Reshaping a minibinder against a bacterial kinase

The surface this binder covers runs from acidic helices, across a hydrophobic patch, to a loop with exposed backbone. It belongs to a putative serine-protein kinase from Roseobacteraceae.

Target sequence: MADTPAPTFAFEQTLDGTQEAVRGALAFFLNRLAPLNLSDDARDTIELVVAETLNNIVEHAFCDHPQPGFIWIRCHYRSGDLHLRITDFGNAMPDRALPQPKKFDAASPVSDLPEGGFGWNLIHELTGDVSYARSGPMNIINMRIPVGAH

Starting 70-residue binder: RDRDSFARKLVDALVSLFSGRITPEFMEFIRNIASRRILRRFGRNGSRAVLEQLDERLREVFERIRREQR

Backbone model:
């Protein structure tokens, strides 16, 4: 495709799989996006999506490990979309799949609502696409966040 | 700028996951989920201003939904 645009911006980042490391890594990640001049709304969406994704990995992939592993982020921007590939070598997700997104009934008794399962639903809500694959010992999450042209 | 805070985005996204009538009990459930995420993101000391923004946004959303559900 002769007119397919090349990525206009890309970078990589690693972090330890701990909640403390996630906090620092988010600040660094958002700072690396500064040249894109994204709107505040786009930056808040990215912050929320990345925080939920990284925290889910820390809670799931390393929850019973004596030492946390590393998480690797590859990020590129293309044609109004931010593309993320996030990998780790921790435990595979249950059923080797992301939970299916679903709509909840606000009238349901609060005691019947899952408290810990909203993270992936938020990610599905805020991204254009999100997918998961297990490749050998590696978890791979790919996501596309529509952020608009800059 | 201050209108598009992390707390605002989080509340709006959480509320969008639900359908049906909104109750005060549901709003408290949303507050609990959102506050834990804010504390995790910003730490205990860094969260104070963000938690105030959370409460402000929750009031706005509840009033809007009540008017729309009339």

Every structure and outcome here is a computer prediction, and none has been checked in the lab. Each step makes changes to the best design so far and is compared with it.

Step 1 makes L17Y and G20L. Next to the starting design, the variant is predicted to bind far worse. L17, in the binder's first helix, pairs its backbone with the target's F104 and rests against N121, L122 and E125, while G20 sits in the following loop. The added bulk may crowd this corner, but the variant cannot be placed reliably.

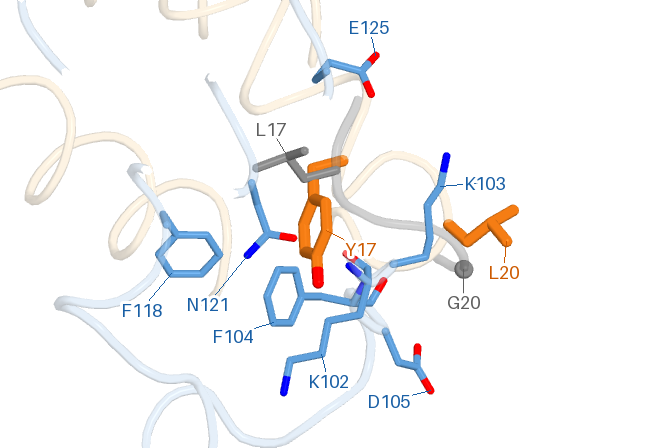
L17Y and G20L laid onto the earlier pose near target F104, N121 and E125, with old side chains gray, new ones orange and target residues blue. These views use one predicted model apiece and draw its polar contacts as dashes; the text counts only contacts that most of the models share.

Step 2 changes the binder by F6V and L10I, and predicted binding is impaired. Both original residues lie in the first helix against target L48, and F6 also covers E47. The variant's position is uncertain, though beta-branched replacements may suit a helix less well.

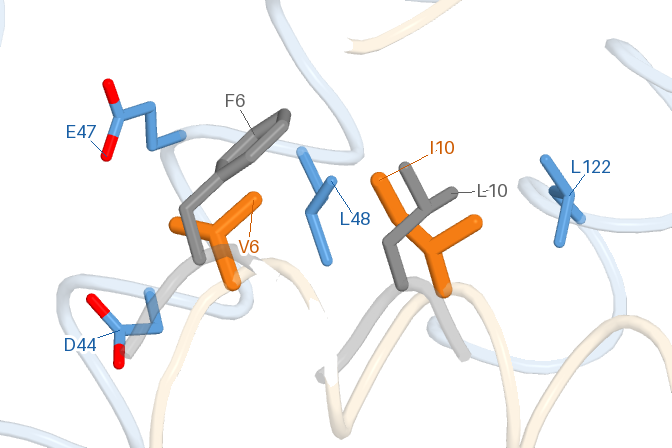
F6V and L10I beside target E47, L48 and L122.

In step 3, the model suggests that F6Q and F29W leave affinity lower than before. F29, in the second helix, nestles among target V110, L113 and F118. Tryptophan could be too large there, or glutamine too polar beside L48; without a dependable structure, neither can be singled out.

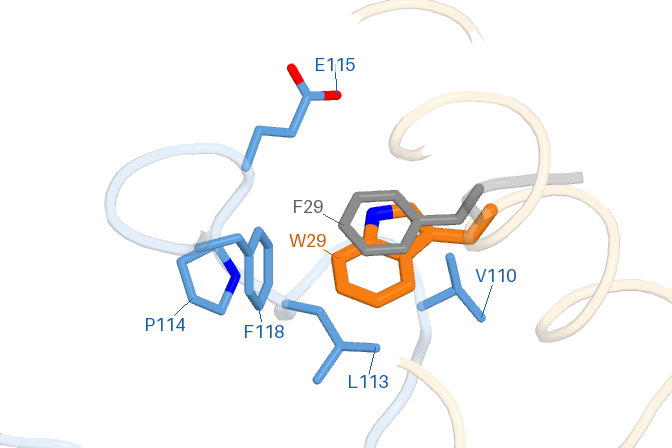
F29W beside target V110, L113 and F118.

Step 4 brings A13W and R36N, and in silico, affinity declines. A13 touches target L126, while R36 only grazes E115. The binding arrangement is again unclear, but a large indole may not fit where a methyl group sat.

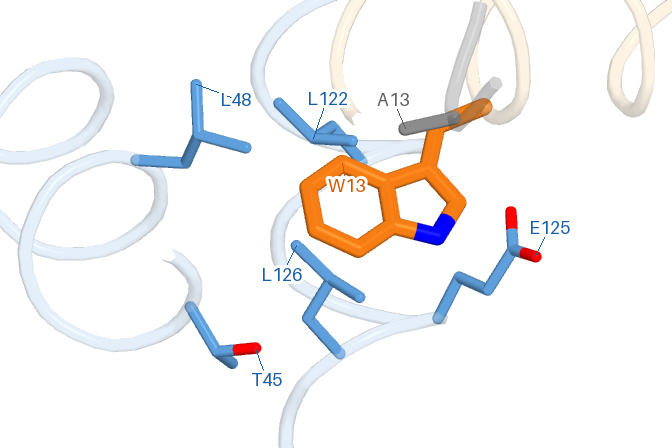
A13W near target L122, E125 and L126.

If step 5's A13T and F26L are tested, they should come out far ahead of the starting design. Alanine reached only target L126, whereas threonine also meets L122 and E125. Leucine keeps phenylalanine's contact with target A106. Threonine plausibly fills a small gap, though the credit belongs to the pair. Both changes carry forward.

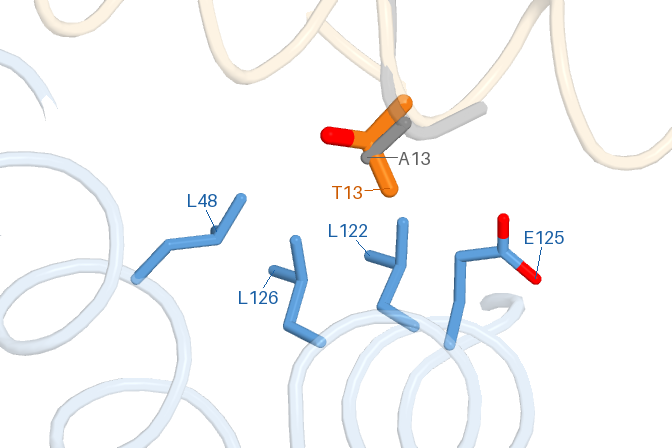
A13T among target L122, E125 and L126.

Step 6 makes L17Y and I22G. Next to the best design so far, the variant is predicted to bind worse. Tyrosine forms hydrogen bonds to target N121 and the K102 backbone, but the binder's backbone pairing with F104 and A106 disappears. Glycine gives up a faint touch on A106 and may loosen the binder's loop. The new bonds apparently do not repay the losses.

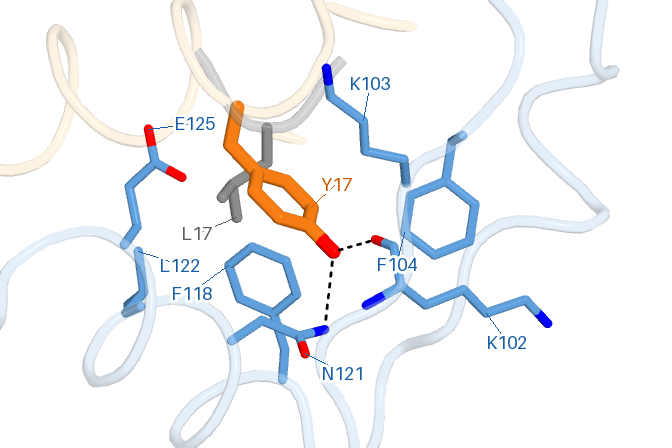
L17Y near target K102, F104, F118 and N121.

Step 7 changes the binder by S5K and E25D, and what follows is weaker predicted binding. Serine only brushed target D44, while lysine forms a salt bridge with D40. Position 25 stays marginal beside target V110. The binder's S16 loses its hydrogen bond to target E125, but the contacts offer no clear explanation.

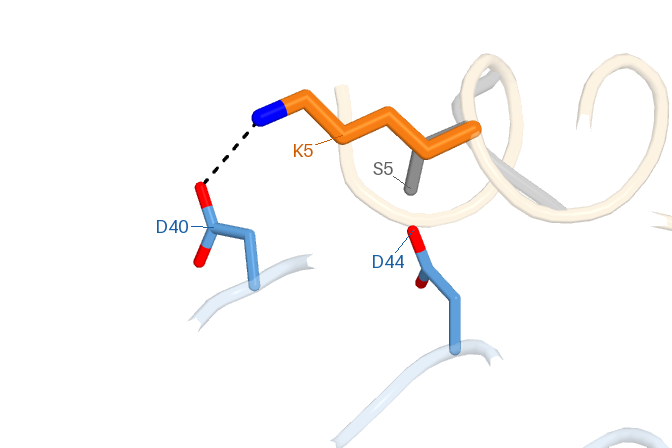
S5K near target D40 and D44.

In step 8, the model suggests that S16Y and F18A leave affinity much lower. The binder's F18 fits among target F104, A106, L113 and F118; alanine reaches only F104. Tyrosine leans on target E125 without serine's hydrogen bonds, and backbone pairing with F104 goes too. Emptying a hydrophobic pocket is a likely contributor.

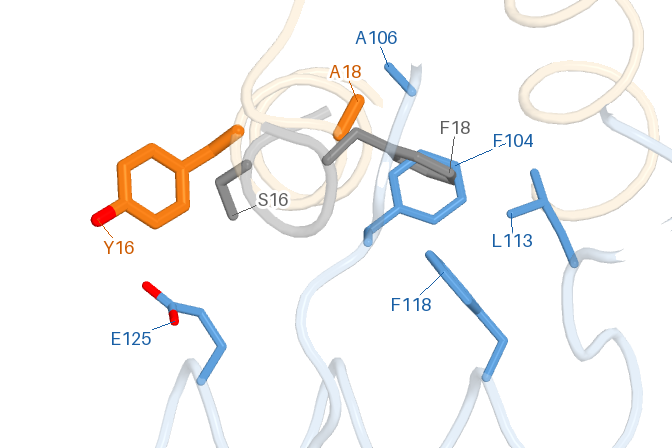
F18A and S16Y near target F104, A106, L113, F118 and E125.

Step 9 brings F6S and R36F, and computed affinity falls sharply. Serine is too small to replace a ring against target E47 and L48, and phenylalanine puts a nonpolar group near E115. Either could matter, as no trustworthy complex emerges.

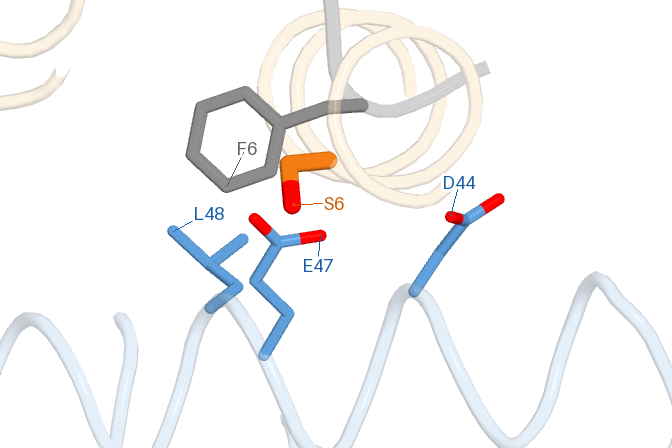
F6S laid onto the earlier pose beside target D44, E47 and L48.

If step 10's I22V and V50A are tested, they should trail the best design so far. I22 just reaches target A106, and valine does not. Position 50, in the third helix, stays clear of the target. Yet backbone pairing with F104 is lost, hinting that these side chains support the binder's shape.

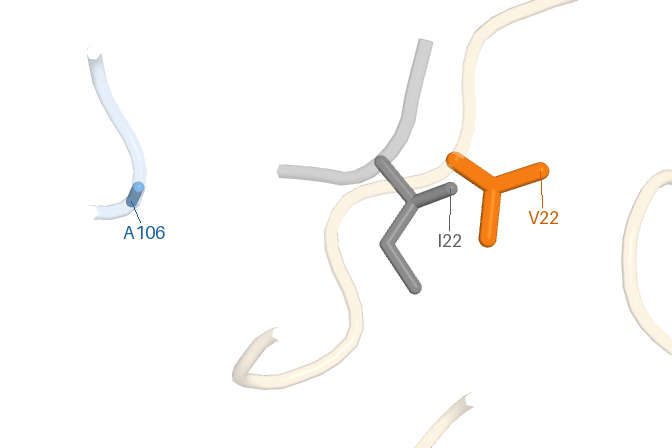
I22V near target A106.

Step 11 makes S16E and R40Y, and this variant is expected to bind worse. Glutamate replaces serine's hydrogen bond to target E125 with a like charge nearby. Tyrosine, in the second helix, touches target Q19 but gives up arginine's salt bridges to E52 and E59. Both changes look poorly matched to acidic neighbors.

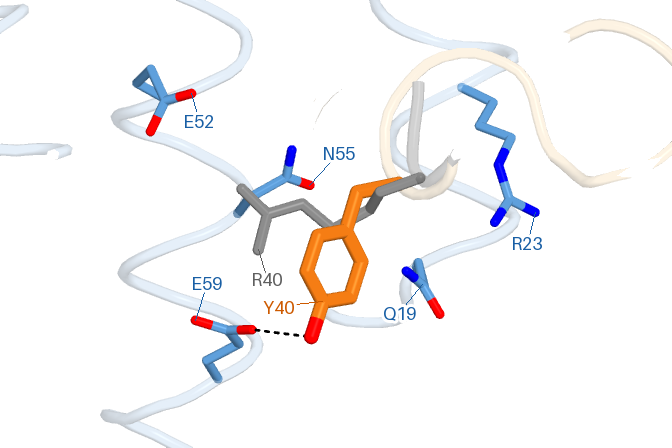
R40Y near target Q19, R23, E52 and E59.

Step 12 changes the binder by T13Y and L17S, which impairs modelled binding. Tyrosine meets target F118 and L122 but abandons threonine's contacts with E125 and L126. Serine keeps the backbone pairing with F104 and hydrogen bonds to N121, yet loses leucine's hold on E125. The binder's L14 also leaves target L122, suggesting a less snug helix.

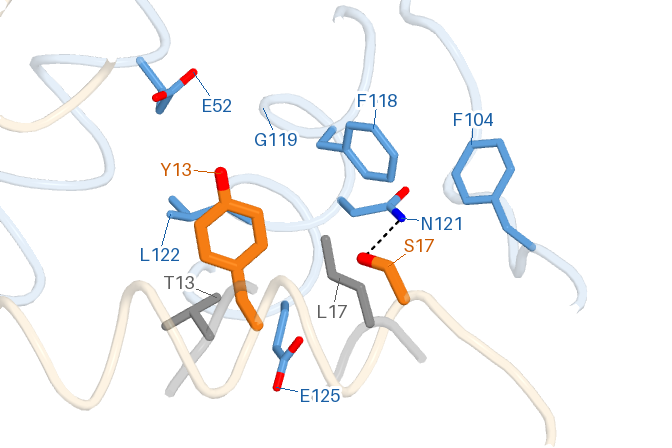
L17S and T13Y near target F104, F118, N121, L122 and E125.

In step 13, the model suggests that F6M and F29M leave affinity lower. Each methionine keeps the neighbors of the ring it replaces: target E47 and L48 at position 6, and V110, L113 and F118 at position 29. However, the binder's L10 slips off L48. Flexible chains may fill these sites less firmly than rings.

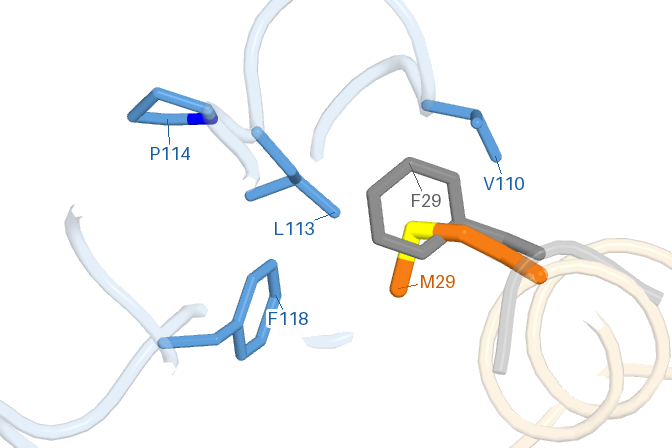
F29M beside target V110, L113 and F118.

Step 14 brings R37H and R40K, and in silico, affinity improves over the best design so far. Histidine trades arginine's salt bridge with target E52 for a hydrogen bond and lets go of L122. Lysine also drops a bridge to E52, but keeps the one to E59 and lies against that residue, while its backbone gains a hydrogen bond to Q19. Shorter polar side chains may fit better here. Both changes are kept.

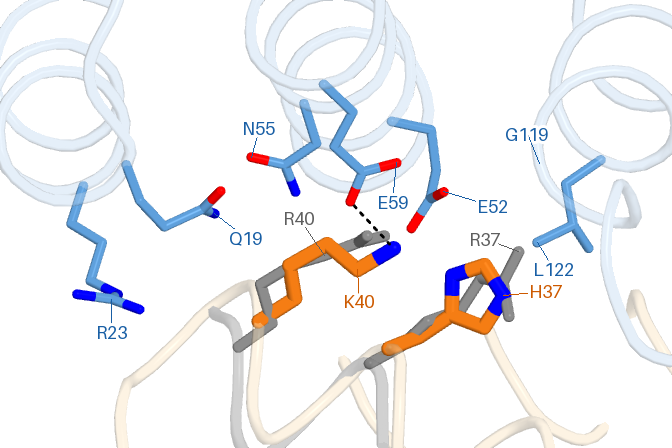
R40K and R37H near target Q19, E52, N55 and E59.

If step 15's F29M and H37P are tested, they should fall far behind. Methionine retains target V110 and L113 but this time misses F118. Proline still touches E52, without histidine's hydrogen bond. Lacking a backbone NH, it may also distort the second helix.

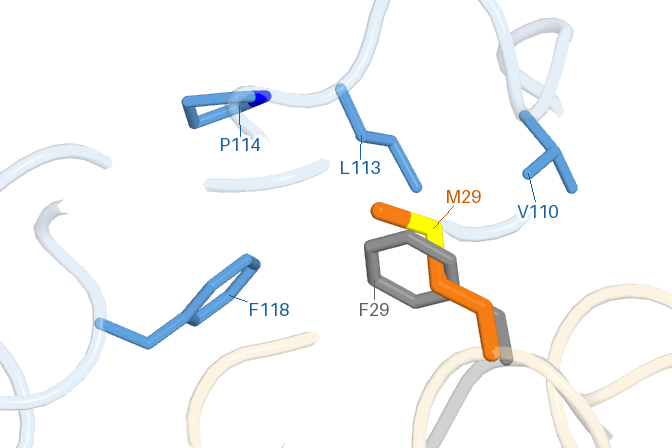
F29M near target V110, L113 and F118.

Step 16 makes S5G and M27K. Next to the best design so far, the variant is predicted to bind better. Position 5 skims target D44 before and after, position 27 makes no lasting contact, and the binder's L17 loses a contact with F118. None of this explains the gain. Both changes stay.

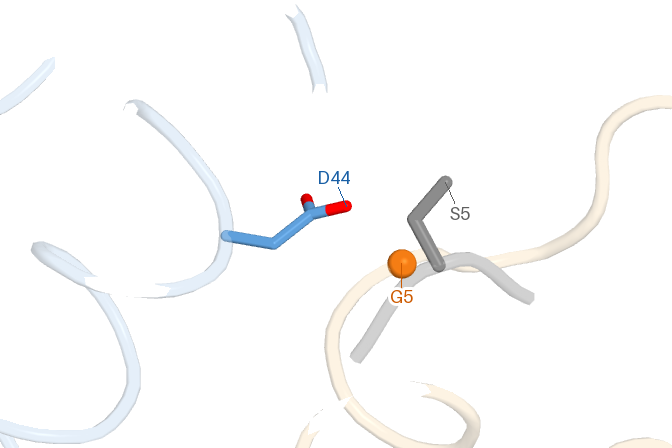
S5G near target D44.

That variant is the best overall. It carries S5G, A13T, F26L, M27K, R37H and R40K, has a confidently modelled interface, and is predicted to bind far better than the start.

Final binder: RDRDGFARKLVDTLVSLFSGRITPELKEFIRNIASRHILKRFGRNGSRAVLEQLDERLREVFERIRREQR

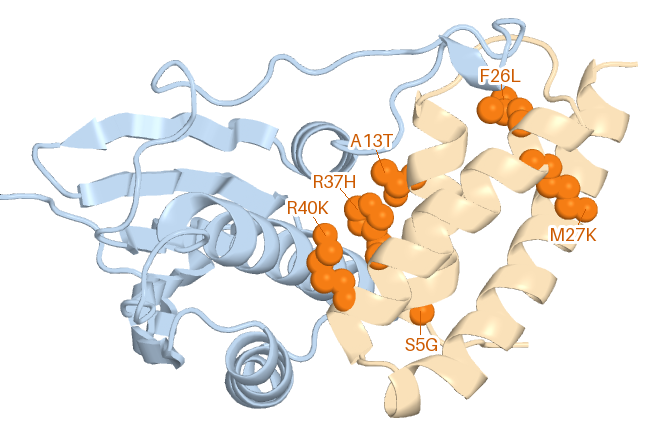
The final complex, with the target pale blue, the binder pale orange and side chains that differ from the start as orange spheres.

What does this target want? Since changes came in pairs, each preference is an inference. The predictions favor a hydrophobic center: phenylalanine at binder positions 6, 18 and 29, leucine at 10, 14 and 17, and a small threonine at 13, together covering target L48, L113, F118, L122 and L126. They also favor keeping the backbones of binder L17 and S19 paired with the target's loop at F104 and A106.

Along the acidic helices, the predictions favor lysine at binder position 9 for target D41, histidine at 37 for E52, lysine at 40 for E59 and arginine at 41 for E47. They argue against replacing the central phenylalanines, placing bulky aromatics at 13 or 17, trimming the binder's I22, putting an acid beside target E125 or introducing proline into the second helix.